# A nanobody against a Filimonas lipocalin-like protein

A single tryptophan, set among isoleucines and acidic side chains, marks the binding site on this lipocalin-like domain-containing protein from Filimonas. All structures and binding effects here are model predictions, not experimental findings.

Target sequence: MSVKKRLFTWMGIAAMGSFAFYACSKEEETTNGLEVYSQSVLGRWNVVYQGQFNNTDTTRDTIVGTDADFMDFGKNDTVMSNTILFGEDTSPFTILNVQRFLIGADTVHNASLVSGMLNLYIRQPLTDSTYTQWWVDLKKAD

Starting nanobody: QVQLVESGGGLVQAEGSLRLSCLVSGDSFRVALLGWYRQAPGKQREFVARIYRTTNIKYADSVRGRFTISKDNSKKTLYLQMGSLQPEDTAVYYCRLLLRNDYWGQGTQVTVSS

This is the structural model for those sequences.
């Protein structure tokens, strides 16, 4: 029987234990990985660079972050932001997976999280081959 | 939700000066990327200057040394001080606020006579 008591108790599972155990093991590994990733996101992040571009522009303006530019992912499932991407904002957030967050009503993409660097963007399609993109490069604060 | 209202345009003789203002309504003025663009008759809109916070400033080459961008966070107002004006500076000048969305004012006419 699976160790997932709620599901198996209700179903009275006489189901094949090998499939149930495999599914449980897979779900635990996925959950642990996402929990570790989510813990890595928590806390204050300073903006290193941010910007907006259209992928057809040959000139891009990269804005160097200041001491006043940050995102702070709180344990209360809210993120405080002071960025071009979100303005001066406090919104609920949910980490859906290692590639996507919800912040307020927005789906935010994680390009990478490596060695205390977090890269986020929102891509808005315009046509099949063109888009605008808002992006921010963050460094974990101490 | 955000509104931009330009003022300060008008007719001026060459070598003269004007100061444009853009009053911004709405939140997050301090973190917005703010700028000025202009459009001369029969031409595409072109970049003039932009400011992030108070000190991260960029100018188009054609105006560098003659124009000064600044802002006042307490008044939520963006400024463009234009000096040494030439007939080629004649255009409608637009205030731009880039935050989450891209906002534009209705424009103010600047005419430089020879």
């Amino acid at each position: 029987m699976s160790v997932k008591k709620r599901l198996f108790t209700w179903m009275g599972i006489a189901a094949m234990g090998s499939f149930a155990f495999y599914a449980c093991s897979k779900e635990e590994e996925t959950t642990n990985g996402l929990e570790v990733y989510s813990q890595s996101v928590l806390g204050r992040w300073n903006v290193v660079y941010q910007g907006q571009f259209n992928n057809t522009d040959t000139t891009r303006d990269t804005i160097v972050g200041t001491d006043a530019d940050f995102m702070d992912f709180g344990k209360n499932d809210t993120v405080m932001s002071n960025t071009i991407l979100f303005g001066e904002d406090t919104s609920p957030f949910t980490i859906l997976n290692v590639q996507r967050f919800l912040i307020g009503a927005d789906t935010v993409h994680n390009a990478s999280l490596v060695s205390g660097m977090l890269n986020l963007y929102i891509r808005q399609p315009l046509t099949d081959s063109t888009y605008t993109q808002w992006w921010v490069d963050l460094k974990k604060a101490d | 939700q955000v509104q931009l209202v330009e003022s300060g345009g008008g007719l001026v003789q060459a070598e003269g000066s004007l100061r444009l203002s853009c009053l911004v309504s709405g939140d997050s003025f301090r973190v917005a990327l703010l700028g000025w663009y202009r459009q001369a008759p029969g031409k595409q809109r072109e970049f003039v200057a932009r400011i992030y916070r108070t000190t991260n400033i960029k100018y188009a080459d054609s105006v560098r040394g003659r124009f000064t961008i600044s802002k006042d966070n307490s008044k939520k107002t963006l400024y463009l001080q234009m000096g040494s004006l030439q007939p080629e500076d004649t255009a409608v000048y637009y205030c731009r606020l880039l935050l989450r969305n891209d906002y534009w004012g209705q424009g103010t006419q600047v005419t430089v006579s020879s």

Numbering is sequential along each chain, not by an antibody scheme. Substitutions are in the binder, and each mutant is compared with the parent sequence, the best design so far.

## Contacts with the acidic residues

The first mutant combines L33F and R50L. Leu33 rests against target Ile63, and Arg50 forms a salt bridge with target Asp61. Given these substitutions, predicted binding drops sharply. No reliable pose emerges; lost charge pairing or crowding by phenylalanine could be responsible.

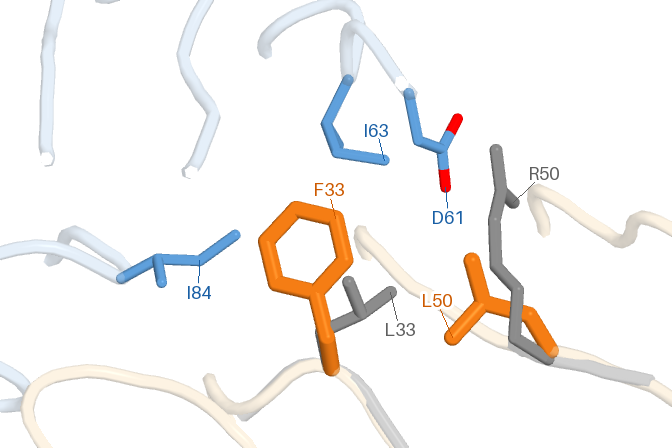
L33F and R50L overlaid on the parent pose near target Asp61 and Ile63, with old side chains gray, new ones orange and target residues blue. Throughout, dashed lines are the polar contacts of just the one model drawn; the discussion ignores those that don't recur across predictions.

R30Y, R53T and R100Y replace arginines paired with target Glu88, Asp69 and Asp106, respectively. If they are introduced, the predicted verdict is severe impairment. The binder cannot be placed confidently, perhaps because it gives up three positive charges facing an acidic surface.

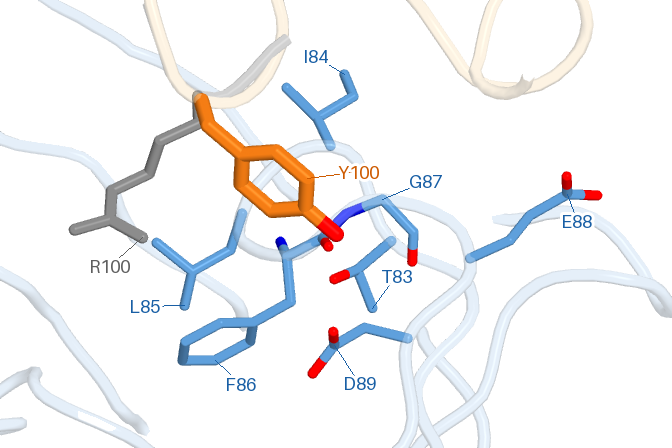
R100Y overlaid on the parent pose beside target residues Thr83 to Asp89.

V31I enlarges a residue touching target Gly87, while K58E and D102E alter positions without steady contacts. Predicted binding strength seems higher than for the parent sequence, and all three carry forward. Ile31 also reaches target Glu88, Glu102 grazes target Gln52 and Trp134, and Glu58 stays free. Elsewhere, Leu33 gains target Asp61, while Ser28 loses its hold on target Gly87 and Glu88. Fuller packing may help, but no substitution is isolated.

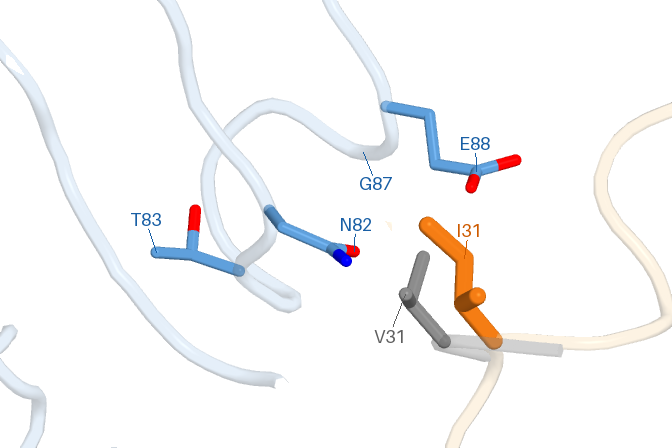
V31I beside target Asn82, Gly87 and Glu88.

## CDR3 and the hydrophobic loop

L99Q and R100I come next. Leu99 lies against target Ile84 and Gly87; Arg100 bonds to the target's Ile84 backbone, touches its Phe86 and pairs with its Asp106. What happens to modelled binding is that it goes down steeply. Gln99 hydrogen-bonds to the target's Ile84 backbone, Ile100 meets target Leu85, and both backbones bond to target Trp134. This rearrangement apparently cannot replace the former loop contacts and positive charge.

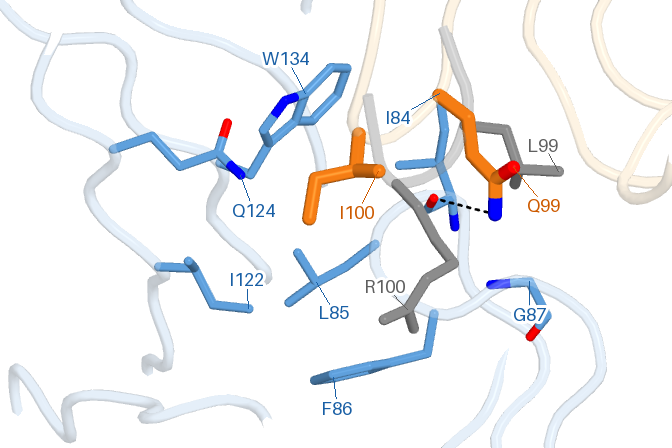
L99Q and R100I near target Ile84, Leu85 and Trp134.

## Around target Asp61 and Asp69

L33M changes the leucine against target Asp61 and Ile63, and R53E reverses a charge contacting target Thr66, Asp69 and Asn82. Upon these substitutions, the complex is predicted to form far less readily. Met33 keeps the same partners, but Glu53 sits close to target Asp69, making repulsion the likelier cause.

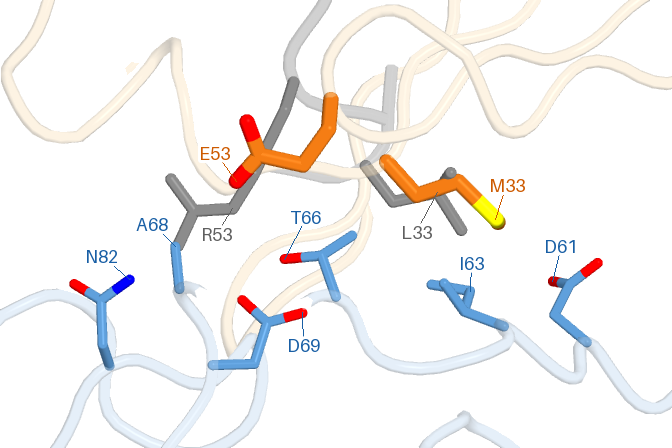
L33M and R53E with target Asp61, Ile63 and Asp69.

L33A, R53K and R100Y alter residues whose partners include target Ile63, Asp69 and Phe86, respectively. Given this trio, computed binding drops heavily, and no dependable pose remains. Lysine preserves charge but lacks arginine's broad hydrogen-bonding group, though either accompanying substitution could also explain the loss.

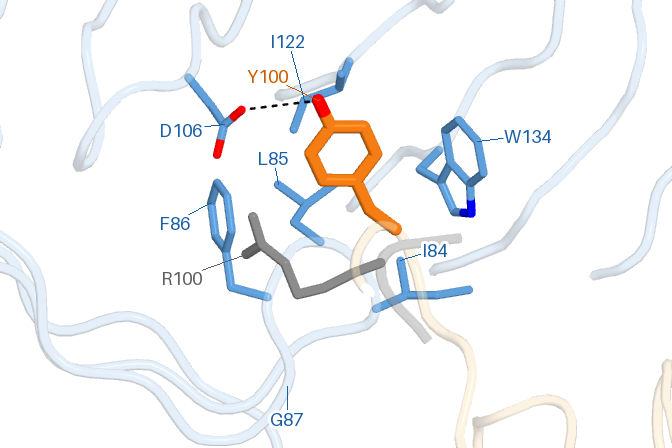
R100Y near target Ile84, Phe86 and Asp106.

R50H and R96A replace both arginines paired with target Asp61, which also bond to the target's Thr62 backbone and Gln52, respectively. If both are introduced, the expected verdict is major impairment. The pose is uncertain, plausibly because neither alanine nor a mostly neutral histidine balances the aspartate.

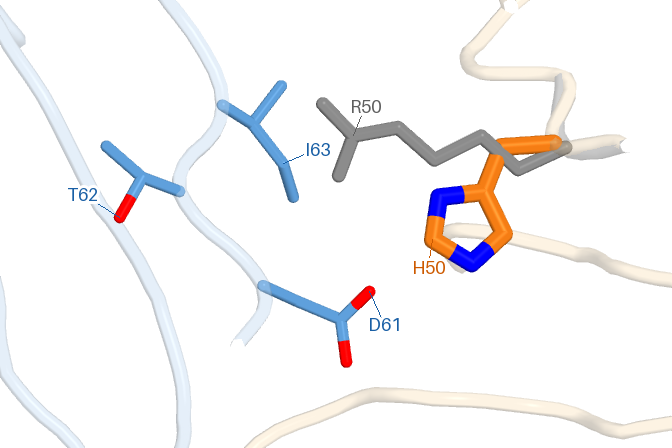
R50H overlaid on the parent pose by target Asp61, Thr62 and Ile63.

## Packing across the strands and loops

Y52E, L98V and N101S come together. Tyr52 hydrogen-bonds to target Gln50 and Asp69 and lies against target Ile63, Thr66 and Ile84. Leu98 touches target Gln52, Asp61 and Trp134, the last of which Asn101 brushes. Predicted binding strength seems far below that of the parent sequence. No trustworthy pose results; glutamate near target Asp69 and a shorter side chain at 98 are both suspects.

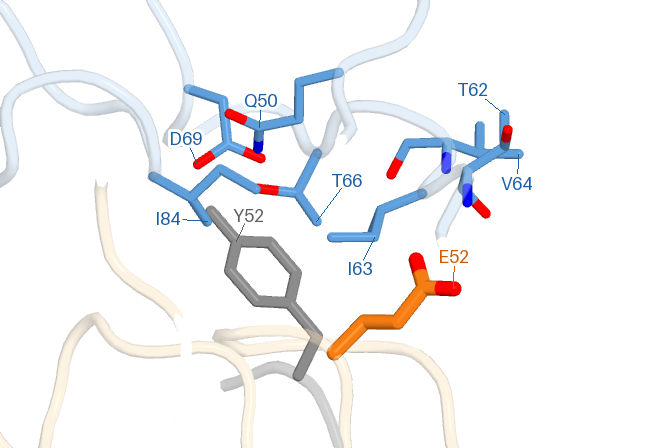
Y52E overlaid on the parent pose among target Gln50, Ile63 and Asp69.

R53M removes the charge paired with target Asp69, and N101A trims a residue skimming target Trp134. What happens to predicted binding is that it falls a long way, leaving placement unresolved. Methionine offers length without a salt bridge, which probably matters more than the marginal asparagine contact.

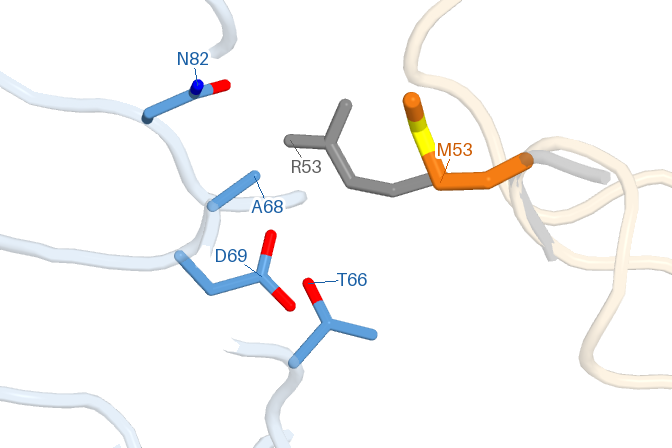
R53M overlaid on the parent pose near target Thr66, Asp69 and Asn82.

I31Y puts a ring where isoleucine meets target Gly87 and Glu88, while R96Q neutralizes a partner of target Gln52 and Asp61. Upon these substitutions, the modelled complex forms much less readily. Its geometry is unreliable, and either added bulk or the missing charge could be at fault.

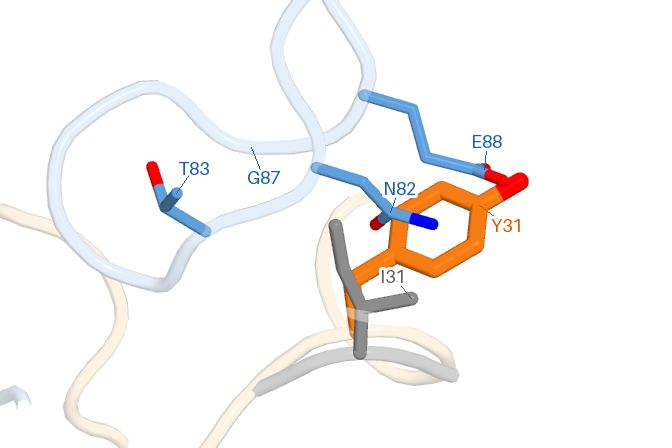
I31Y overlaid on the parent pose beside target Gly87 and Glu88.

Y52G, L98A and L99F reshape side chains lying against target Ile63, Trp134 and Ile84, respectively. Given all three, predicted binding drops steeply, without a credible pose. Glycine and alanine probably leave hydrophobic surface uncovered that phenylalanine cannot make up for.

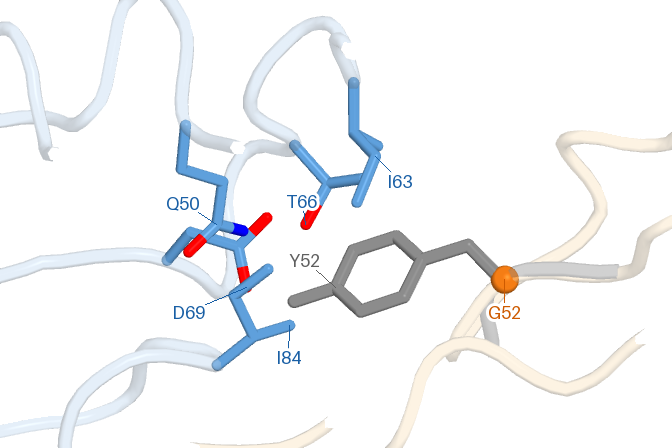
Y52G overlaid on the parent pose near target Ile63, Asp69 and Ile84.

L33H makes the contact with target Asp61 and Ile63 polar, and R96L makes the partner of target Gln52 and Asp61 nonpolar. If they are introduced, the computed verdict is severe impairment. New contacts cannot be assigned, but the parent's arrangement of charge and hydrophobic packing appears to suit this patch better.

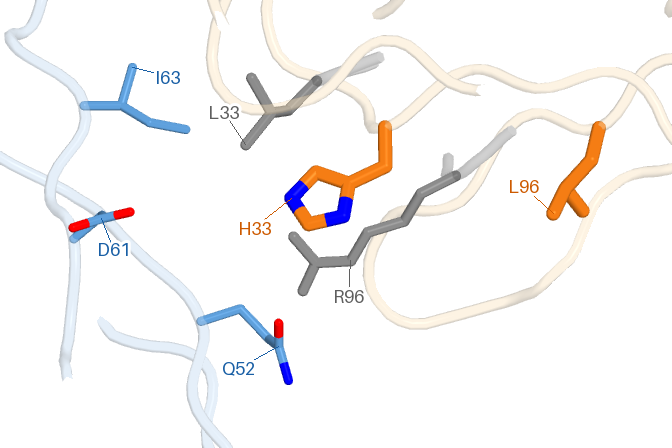
L33H and R96L with target Gln52, Asp61 and Ile63.

## Target Ile63 and the stretch from Ile84 to Asp89

Y52H, R100K and N101R change the tyrosine bonded to target Gln50 and Asp69, the arginine paired with target Asp106, and the asparagine grazing target Trp134. Predicted binding strength seems higher, and this mutant becomes the parent sequence. His52 retains only target Ile63. Lys100 keeps target Ile84 and Phe86, adds target Gly87 and loses the salt bridge, while Arg101 remains marginal. Arg53 gains a bond to the target's Ala68 backbone, and Asn56 meets target Ile63. The contacts do not clearly explain the gain, but the lost polar bonds appear dispensable.

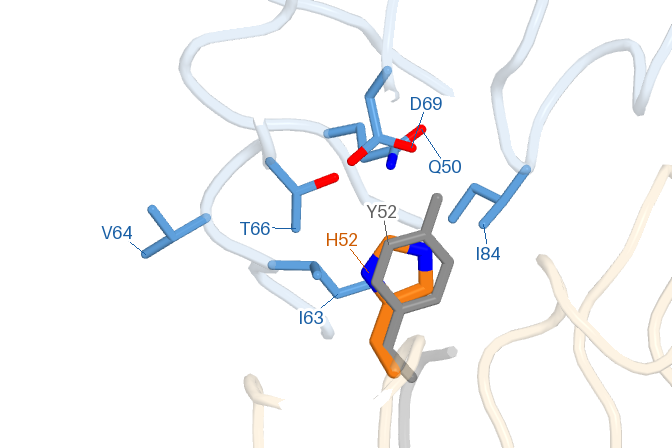
Y52H among target Gln50, Ile63 and Asp69.

S28G removes a side chain just brushing target Glu88, and L99Y enlarges one against target Ile84. What happens to expected binding is that it goes up, so both carry forward. Gly28 has no steady contact, whereas Tyr99 lies on target Gly87 and hydrogen-bonds to the target's Glu88 backbone. Lys100 gains a salt bridge with target Asp89. The target glycine plausibly leaves room for a flat ring, although S28G may contribute too.

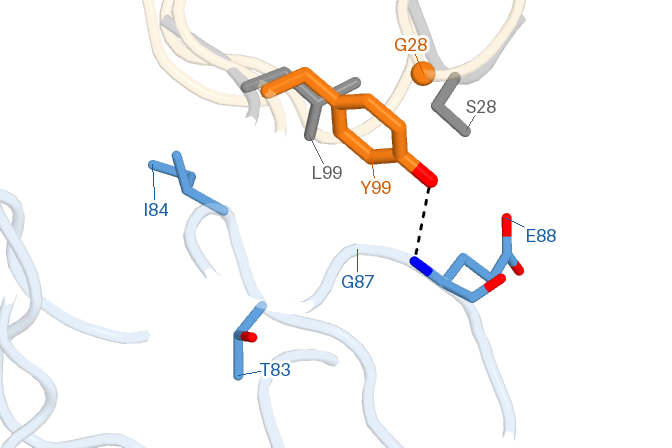
L99Y and S28G near target Ile84, Gly87 and Glu88.

H52R replaces the ring against target Ile63 and Ile84, and R53K replaces the arginine bonded to target Thr66, Ala68, Asp69 and Asn82. Upon this pair, the complex is predicted to form far less readily. No convincing pose survives despite the extra positive charge, suggesting that shape and hydrogen-bond geometry matter here.

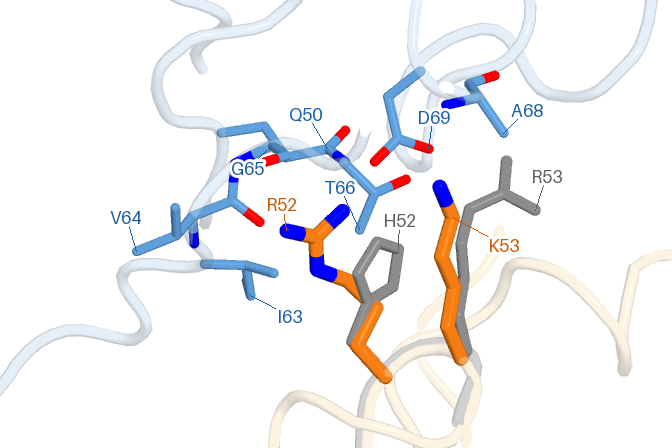
H52R and R53K overlaid on the parent pose by target Ile63, Thr66 and Asp69.

R30V, I31V and Y99R alter three partners of target Glu88, which provide a salt bridge, packing and a backbone hydrogen bond, respectively. Given these substitutions, modelled binding drops sharply. Val30 and Arg99 make only glancing contacts, Val31 touches target Thr83 and Gly87, and Lys100 leaves target Gly87. A looser grip on this stretch is the likely cause.

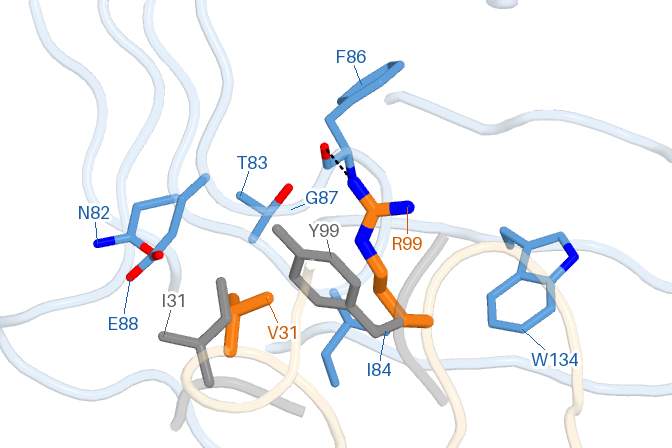
I31V and Y99R near target Thr83, Gly87 and Glu88.

Y99S removes the ring on target Gly87, and K100R replaces the lysine paired with target Asp89. If both are introduced, the predicted verdict is impairment, though milder than the other losses. Ser99 only skims target Ile84 and Trp134, Arg100 trades the lysine's contacts for target Asp106, and Arg53 loses target Thr66. CDR3 seems to disengage from the target loop.

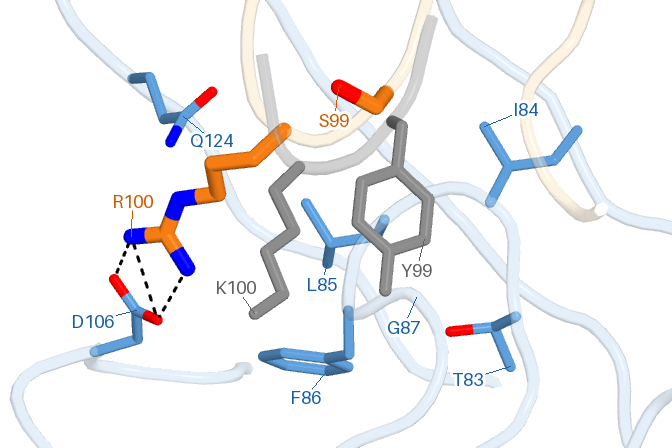
Y99S and K100R with target Ile84, Gly87 and Asp106.

## The whole interface

The best design is the mutant that adds S28G and L99Y to V31I, K58E, D102E, Y52H, R100K and N101R. It has a confidently modelled interface and is predicted to bind far better than the starting nanobody.

Final sequence: QVQLVESGGGLVQAEGSLRLSCLVSGDGFRIALLGWYRQAPGKQREFVARIHRTTNIEYADSVRGRFTISKDNSKKTLYLQMGSLQPEDTAVYYCRLLYKREYWGQGTQVTVSS

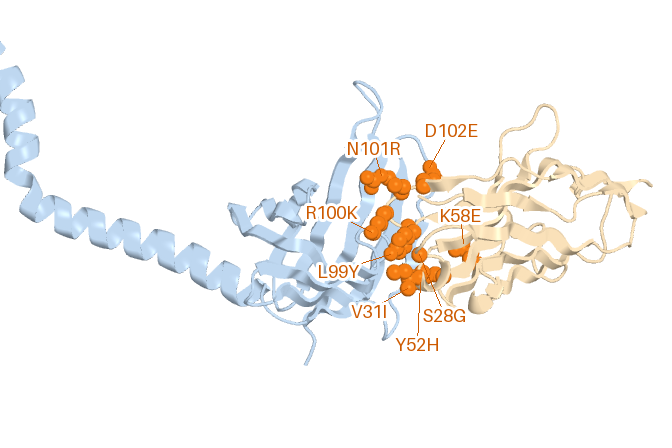
The final complex, with the target pale blue, the binder pale orange and side chains that differ from the start as orange spheres.

The predictions favor positive charges placed against the target's acids: binder Arg50 and Arg96 at Asp61, Arg53 at Asp69, Arg30 at Glu88 and Lys100 at Asp89. Between these, they favor Leu33 and a compact ring at 52 on target Ile63, Leu98 on target Trp134, and Ile31 and Tyr99 over target Gly87 and Glu88.

They argue against replacing those four arginines, putting acids near target Asp69, exchanging Leu33, or cutting positions 52, 98 and 99 down to small side chains. Every mutant that replaces Arg53, even with lysine, is predicted to bind far worse. Because all substitutions come in groups, each single-position preference remains an inference.